# Design review: an antibody Fv against a DUF551 domain-containing protein

The target was a DUF551 domain-containing protein from Enterobacteriaceae.

Target sequence: PEAAGNSPVTPDGWISCSELMPDTKTAVLVAVEFGRKGDWRMKWATYIPGHPDANDGWIIPGASWKPSHWMPLPEPPL

Starting Fv, with the heavy chain (HC) and light chain (LC) each numbered sequentially: VH: QVQLVQSGAEVKKPGASVKVSCKAFGYTFTERVMHWVRQAPGQGLEWVGWILPRNGVTRYAQKFQGRVTMTRDTSISTAYMELSRLRSDDTAVYYCARVVSIKNPEFDSWGQGTMVTVSS VL: DIQMTQSPSSVSASVGDRVTIACQASQYISNFRNWYQQRPGKAPQLLIYAASKLASGVPSRFSGSGSGTDFTLTINSLQPEDFATYYCQQTYEQRSTFGGGTKLEIK

Folding the sequences together gives this model.
């Protein structure tokens, strides 16, 4: 039986906000599914609870929806 | 109702490793982050790190980065903390603790503690 | 890392007294601050979370206040079971930190 690294476990990299919030003051990708199945919206965001411009702790440029999931930003290009 | 039960006391020599276990009862193990906190004799509480049991993601305190490894076995609802290259100042009681709130984490349930003694 | 500074490190008081314990964070932590009580030989127990909210089963003589960087724990009308060590904790960052503790001793 293979360890997780050799099994067909497929972590999608997304973390549910119902399990864990990202570190504060850290830029992350966020996502939420809108009313239609498969209509996922994704944006860059920062989690800064208590910030006067934050909506439920989130600062999302150009958006006010509440993320359901987050993941770390990818490494920048070289 | 929630109960965290830890493995027994350990005596180790400098340079060895120790692996402490924490078995969870009374809740769904994969739904809550598990933290590890230690306390040297006569000293305060020191946060070591956390693990998310569903997928094994971890975060460690900077001073333990490279020496600590946190793992879990979801089939037996058990978290583990392994600390390597032990030194005498690693002598402490090691606690596991469960988080209740996602957005403002608080440790509502603690294990009984595991004394790890590092001496030559 | 966010440093948490507790004061005093110890306090002597009598049953019935009011005691206030301070905790200061090195940077803004909103209300992400918990208090724990630890009796000798026992694991810590959650006392207050989110700066001011009492944990289940905690007597109303305990209260927490403050936000941002300056926080207090107040115990009104001390009881014999309240003589213990108290720790504050920040959870604003994922790398959490604790204050150094305040030992509350019987006078």
């Amino acid at each position: 039986p293979e360890a997780a690294g050799n099994s067909p476990v497929t972590p999608d990299g997304w973390i549910s906000c119902s399990e864990l919030m990202p570190d504060t003051k850290t830029a992350v990708l966020v996502a939420v599914e809108f009313g239609r199945k498969g209509d996922w919206r994704m944006k860059w965001a920062t989690y800064i609870p208590g910030h006067p411009d934050a909506n439920d702790g989130w600062i999302i440029p150009g958006a006010s929806w509440k993320p359901s999931h987050w993941m770390p930003l990818p490494e920048p290009p070289l | 109702q929630v109960q965290l039960v830890q493995s027994g006391a350990e005596v180790k020599k400098p340079g060895a490793s120790v692996k402490v276990s924490c078995k969870a009862f009374g809740y769904t193990f994969t739904e809550r982050v598990m933290h590890w906190v230690r306390q040297a004799p006569g000293q305060g509480l020191e946060w070591v790190g956390w693990i998310l049991p569903r997928n094994g993601v971890t975060r460690y305190a900077q001073k333990f980065q490279g020496r600590v490894t946190m793992t879990r076995d979801t089939s037996i609802s058990t978290a583990y903390m392994e600390l390597s290259r032990l030194r005498s100042d690693d002598t402490a009681v090691y606690y596991c603790a469960r988080v209740v709130s996602i957005k403002n984490p608080e440790f509502d349930s603690w294990g009984q503690g595991t004394m790890v003694t590092v001496s030559s | 890392d966010i440093q948490m500074t507790q004061s005093p490190s110890s306090v002597s008081a009598s049953v019935g007294d009011r005691v206030t314990i301070a905790c200061q964070a090195s940077q803004y932590i909103s209300n992400f601050r918990n208090w724990y009580q630890q009796r000798p030989g026992k694991a810590p127990q959650l006392l207050i979370y989110a700066a001011s909210k009492l944990a289940s089963g905690v007597p109303s003589r305990f209260s927490g206040s403050g936000s941002g960087t300056d926080f207090t724990l107040t115990i009104n009308s001390l009881q014999p079971e309240d003589f213990a060590t108290y720790y504050c904790q920040q959870t604003y960052e994922q790398r959490s930190t604790f204050g150094g503790g305040t030992k509350l001793e019987i006078k």

Every structure and binding outcome described here was computed, and none was measured in an experiment.

## HC Lys103 and the CDR-L3 loop

As modelled, HC L52R+K103V appeared to compromise binding severely. In the starting design, Leu52 of CDR-H2 only grazed target Glu19. Lys103 of CDR-H3 lay against target Met21 and formed a salt bridge with Asp56, despite the like charge of target Lys66 nearby. The mutant could not be placed reliably on the target, and neither substitution could be singled out. The starting design remained the current lead.

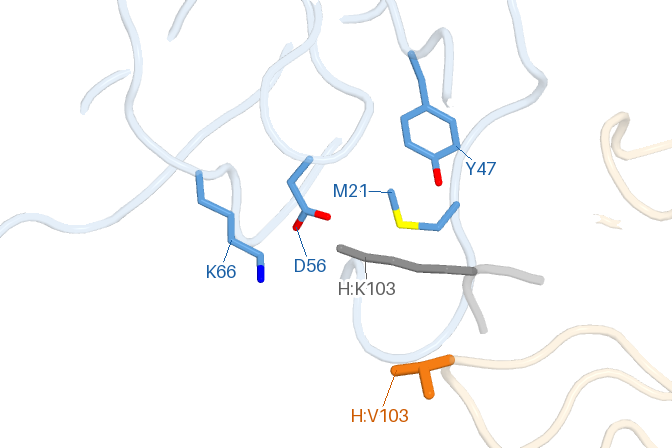
HC K103V overlaid on the earlier pose, with the old side chain in gray, the new one in orange, and target Met21, Tyr47, Asp56 and Lys66 in blue. These views use one predicted model apiece and draw its polar contacts as dashes; only those that persist from model to model count as bonds in the text.

The LC E93R mutant's predicted engagement with the target faded sharply. Glu93 of CDR-L3 had made only glancing contact with target Asp23 and Thr24, and no dependable pose emerged with arginine. Such slight contacts did not explain so large a loss.

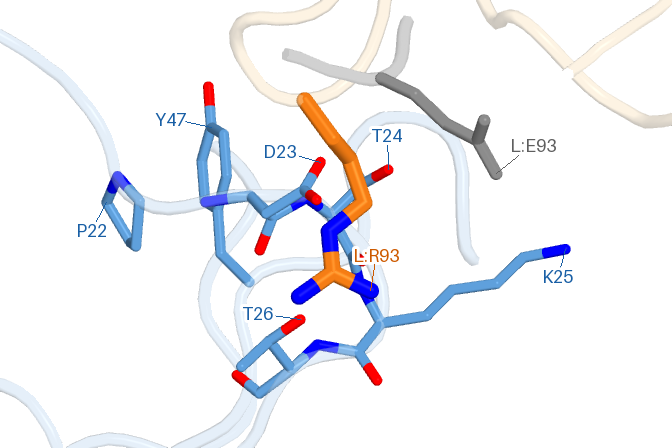
LC E93R overlaid on the earlier pose, beside target Asp23, Thr24 and Lys25.

Given LC Q94Y, the model expected greatly diminished binding. Gln94 had rested against target Pro22 and Asp23, hydrogen bonding to the Met21 backbone through its side chain and to Asp23 through its own backbone. The mutant had no trustworthy pose, perhaps because a rigid aromatic ring could not fit where the slender amide had reached the target's main chain.

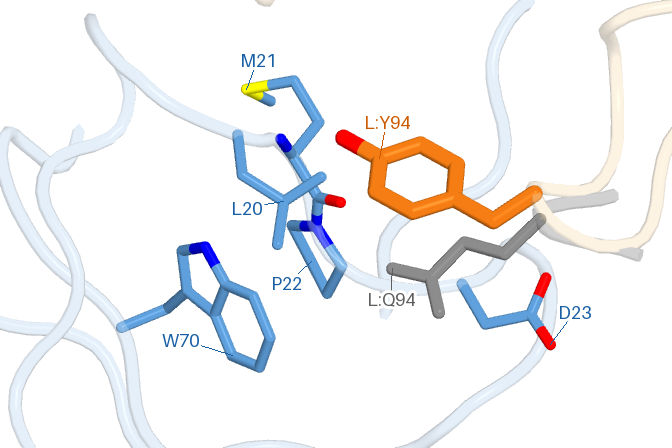
LC Q94Y overlaid on the earlier pose, with target Met21, Pro22, Asp23 and Trp70.

Mutant LC Y92R was predicted to be strongly affinity-lowering. Tyr92 had spanned two target loops, packing against Thr24 and Pro49, with one hydrogen bond from its backbone to Thr24 and another from its hydroxyl to the Pro49 backbone. Arginine left the binding mode unresolved and probably could not reproduce that pairing of a flat ring with a well-placed hydroxyl.

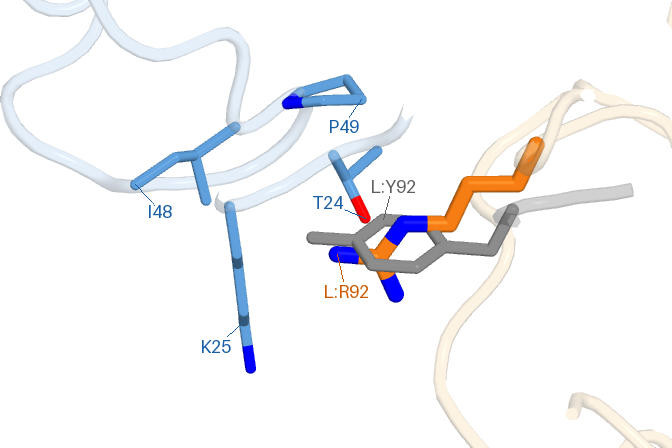
LC Y92R with target Thr24, Lys25, Ile48 and Pro49.

In the calculations, HC K103I+LC E93N appeared to be neutral. The Fv nevertheless adopted a different pose. HC position 103 left target Met21 and Asp56, and the new isoleucine packed against Thr26, Trp70 and Pro72 while its backbone hydrogen bonded to Asp23. LC Asn93 bonded to the backbone of target Gly13 instead of brushing Asp23 and Thr24. The result therefore said little about either substitution in the original pose, and neither was kept.

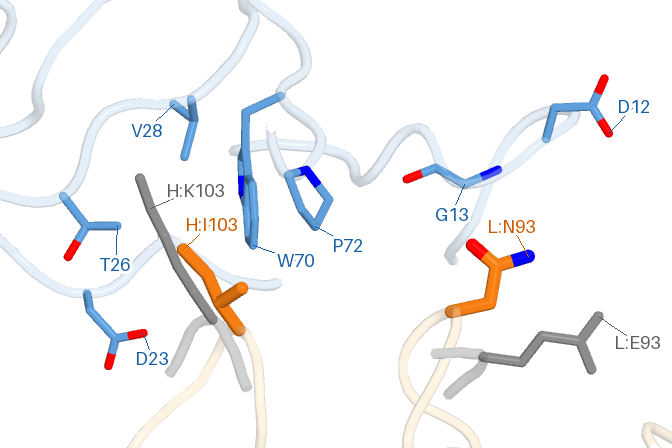
HC K103I+LC E93N with the old binder overlaid on the new pose, near target Gly13, Asp23, Thr26, Trp70 and Pro72.

## Contacts around target Glu19, Pro49 and Ile15

The HC R54S mutant's modelled engagement likely remained steady. Arg54 of CDR-H2 had packed against target Glu19 and formed a salt bridge with it, whereas serine offered a hydrogen bond to the same residue. Elsewhere, HC Ile102 lost its packing with target Leu20, as did HC Lys103 with target Met21. A small polar donor thus seemed an adequate partner for Glu19, but it brought no advantage and was not adopted.

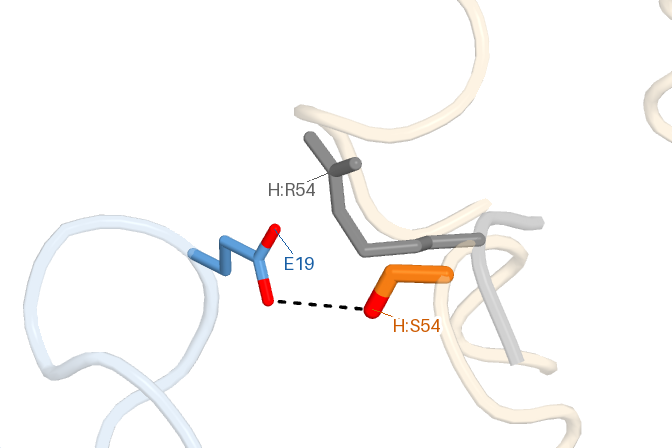
HC R54S beside target Glu19.

With LC Y92F, the expected binding was diminished. Phenylalanine retained the ring that had lain against target Thr24 and Pro49 but lacked the hydroxyl that had bonded to the Pro49 backbone, and the complex could not be modelled with confidence. Together with LC Y92R, this suggested that neither a ring alone nor a flexible hydrogen-bond donor could stand in for tyrosine.

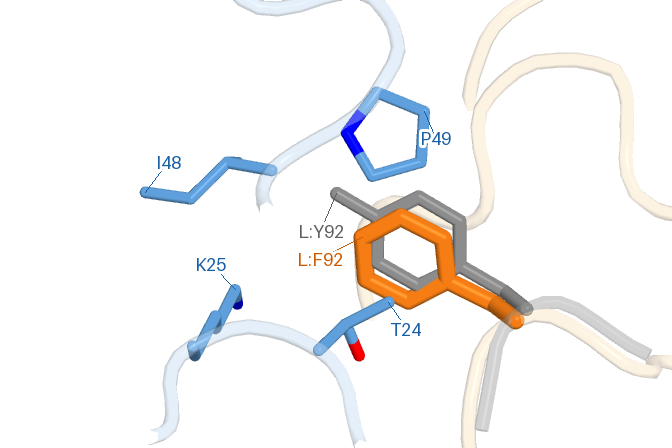
LC Y92F with target Thr24, Lys25, Ile48 and Pro49.

Mutant HC V57Y+E106Y was computed to be affinity-enhancing. Val57 of CDR-H2 had made no consistent contact, while the larger tyrosine reached target Ile15 and packed against it. Position 106 of CDR-H3 had no stable contact with the target as either glutamate or tyrosine. The added nonpolar packing was a plausible explanation, but an indirect effect from position 106 could not be excluded. Both substitutions were carried into the current lead.

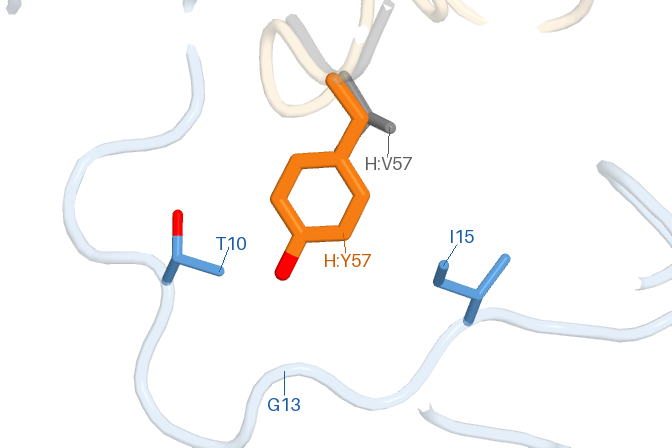
HC V57Y with target Thr10, Gly13 and Ile15.

According to the model, HC L52K+R54Y appeared to compromise binding badly. In the current lead, both Leu52 and Arg54 lay against target Glu19, and Arg54 also paired with its charge. The mutant gave no reliable pose. Because HC R54S had tolerated losing the salt bridge, the likelier causes were a charged residue at 52, a bulky ring at 54, or the two together.

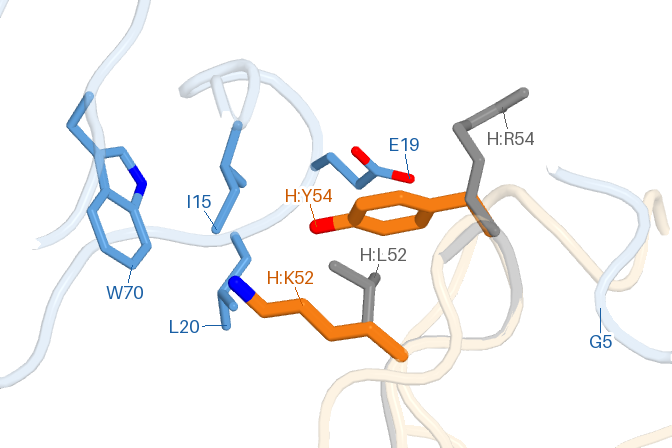
HC L52K+R54Y overlaid on the earlier pose, with target Ile15, Glu19, Leu20 and Trp70.

## The target loop from Ser18 to Thr24

When LC E93R was made in the current lead, predicted engagement again faded sharply. Glu93 still only skimmed target Asp23 and Thr24, and the arginine mutant again lacked a credible pose. The two new HC tyrosines had not made the substitution acceptable, and the contacts offered no clear reason for the loss.

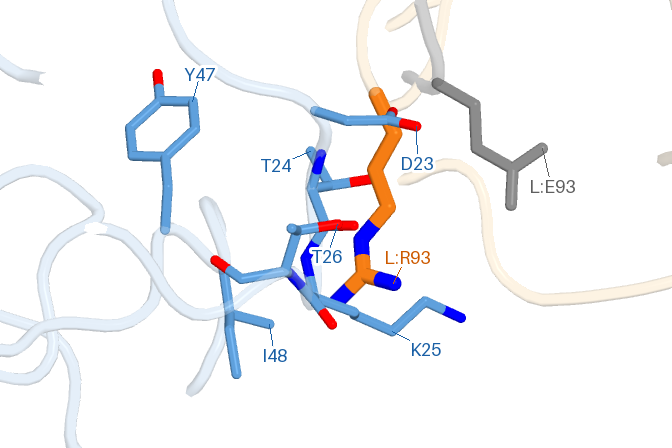
LC E93R overlaid on the earlier pose, near target Asp23, Thr24, Lys25 and Tyr47.

Given HC I102G, the model expected improved binding. Ile102 of CDR-H3 had packed along target Ser18, Glu19, Leu20 and Met21, whereas glycine made a main-chain hydrogen bond to the backbone of Ser18. The pose shifted, breaking the hydrogen bonds from LC Gln27 to target Lys25 and from the LC Tyr92 backbone to target Thr24. Removing the branched side chain probably let the two backbones approach more closely, in a fit that outweighed the lost contacts. This mutant became the current lead.

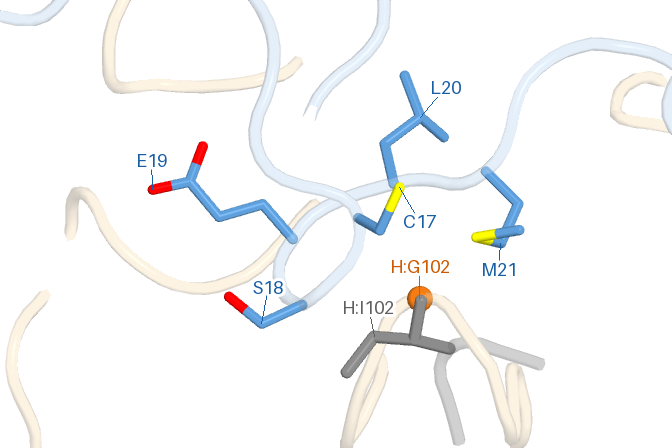
HC I102G beside target Cys17, Ser18, Glu19, Leu20 and Met21.

Mutant HC R54K was predicted to be affinity-preserving. Lysine kept both the packing and the salt bridge with target Glu19, although HC Leu52 no longer packed against that residue. As with serine, the position seemed to accept a different polar partner for the carboxylate. The current lead retained Arg54.

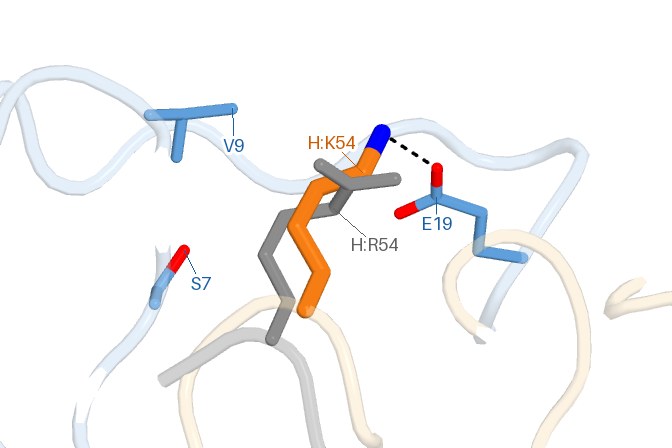
HC R54K with target Ser7, Val9 and Glu19.

In the prediction, HC R59D appeared to weaken binding greatly. Arg59 of CDR-H2 formed a salt bridge with target Asp23 in the current lead, while aspartate made no lasting contact. The pose shifted, and new packing between LC Gln94 and target Leu20 did not compensate. Reversing the charge probably replaced attraction to this acidic loop with repulsion, and Arg59 was retained.

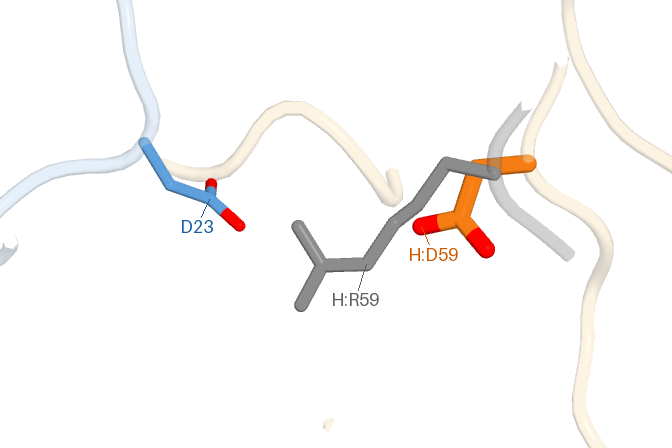
HC R59D with target Asp23.

With LC E93R made in the lead carrying HC Gly102, computed engagement intensified. Where glutamate had scarcely reached target Asp23 and Thr24, arginine formed a salt bridge with the first and a hydrogen bond with the second. The LC Tyr92 backbone regained its bond to target Thr24, and HC Leu52 moved its packing from target Glu19 to Leu20. Only HC I102G separated this mutant from the previous LC E93R mutant, so the shift that came with glycine had probably positioned the arginine to reach Asp23. The substitution joined the current lead.

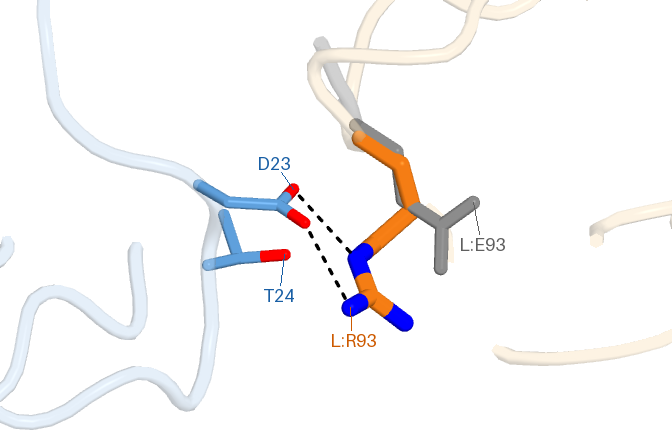
LC E93R with target Asp23 and Thr24.

For HC L52D+R54K, the expected binding was greatly diminished. Leu52 had been resting against target Leu20 and Arg54 had paired with target Glu19, but the mutant yielded no convincing pose. HC R54K alone had been neutral in an earlier lead, which pointed toward L52D. Aspartate would have removed a hydrophobic contact and placed a negative charge near target Glu19.

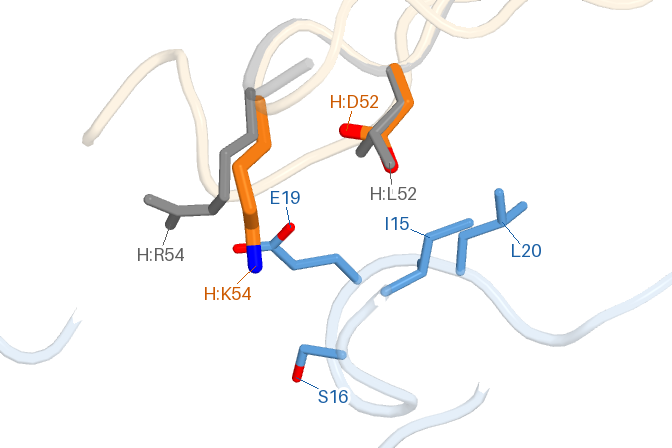
HC L52D+R54K overlaid on the earlier pose, with target Ile15, Ser16, Glu19 and Leu20.

Mutant HC G102M was modelled as strongly affinity-lowering. Gly102 had bonded backbone to backbone with target Ser18, and with methionine the Fv could no longer be placed with any certainty. A long side chain probably obstructed that close approach. Isoleucine here had likewise given no reliable pose when combined with LC Arg93, although it had been accommodated with LC Glu93. Glycine was retained.

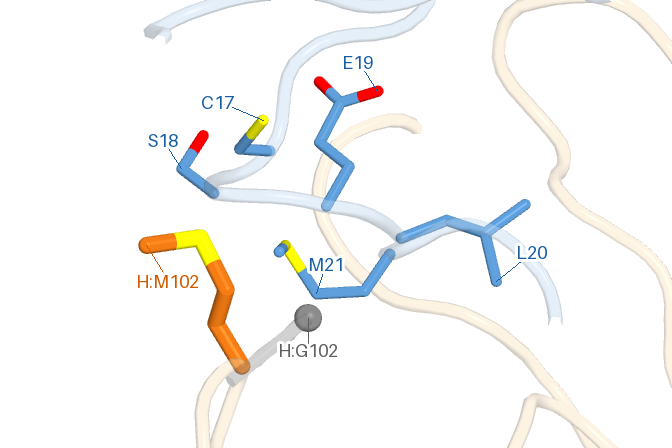
HC G102M overlaid on the earlier pose, beside target Ser18, Glu19, Leu20 and Met21.

## The interface as a whole

The best design carried HC V57Y+I102G+E106Y and LC E93R. Its predicted binding was far better than that of the starting design, and its interface was modelled with confidence.

Final sequence: VH: QVQLVQSGAEVKKPGASVKVSCKAFGYTFTERVMHWVRQAPGQGLEWVGWILPRNGYTRYAQKFQGRVTMTRDTSISTAYMELSRLRSDDTAVYYCARVVSGKNPYFDSWGQGTMVTVSS VL: DIQMTQSPSSVSASVGDRVTIACQASQYISNFRNWYQQRPGKAPQLLIYAASKLASGVPSRFSGSGSGTDFTLTINSLQPEDFATYYCQQTYRQRSTFGGGTKLEIK

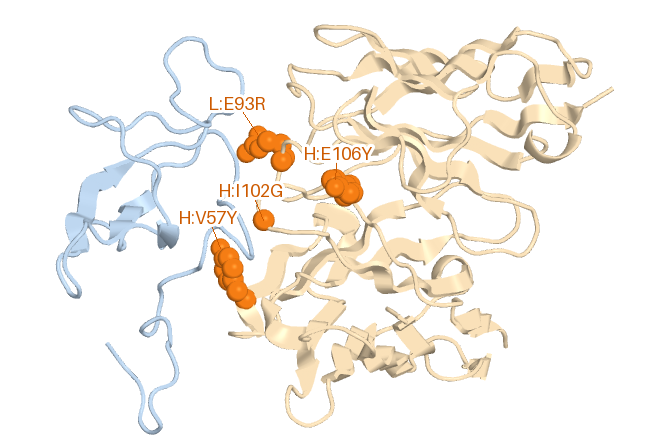
The whole final complex, with the target in pale blue, the Fv in pale orange, and the side chains that differ from the start as orange spheres.

The predictions favored a binder that followed the target loop from Ser18 to Thr24 closely and met the site's acidic residues with positive charge. HC Arg59 and LC Arg93 both paired with target Asp23, and HC Lys103 paired with Asp56 while covering Met21. HC position 54, facing target Glu19, was more forgiving and accepted arginine, lysine or serine. Glycine was preferred at HC 102, against the backbone of target Ser18. LC Arg93 helped only when that glycine was present, so the two are best carried together.

Around these polar contacts, the favored design supplied nonpolar surface. HC Val33, Trp50 and Leu52 gathered on target Leu20, and HC Tyr57, tested only together with HC Tyr106, covered target Ile15. LC Tyr28, Phe32 and Tyr92 held the target loop at Pro49 and Gly50. Among the residues tried, the models preferred tyrosine at LC 92 and glutamine at LC 94, each with a side chain that hydrogen bonded to the target backbone.

The predictions disfavored an acidic residue at HC 59, a bulky side chain at HC 102 alongside LC Arg93, phenylalanine or arginine at LC 92, and tyrosine at LC 94. They also argued against charge at HC 52, where arginine, lysine and aspartate each accompanied a large predicted loss, though always with a second substitution present.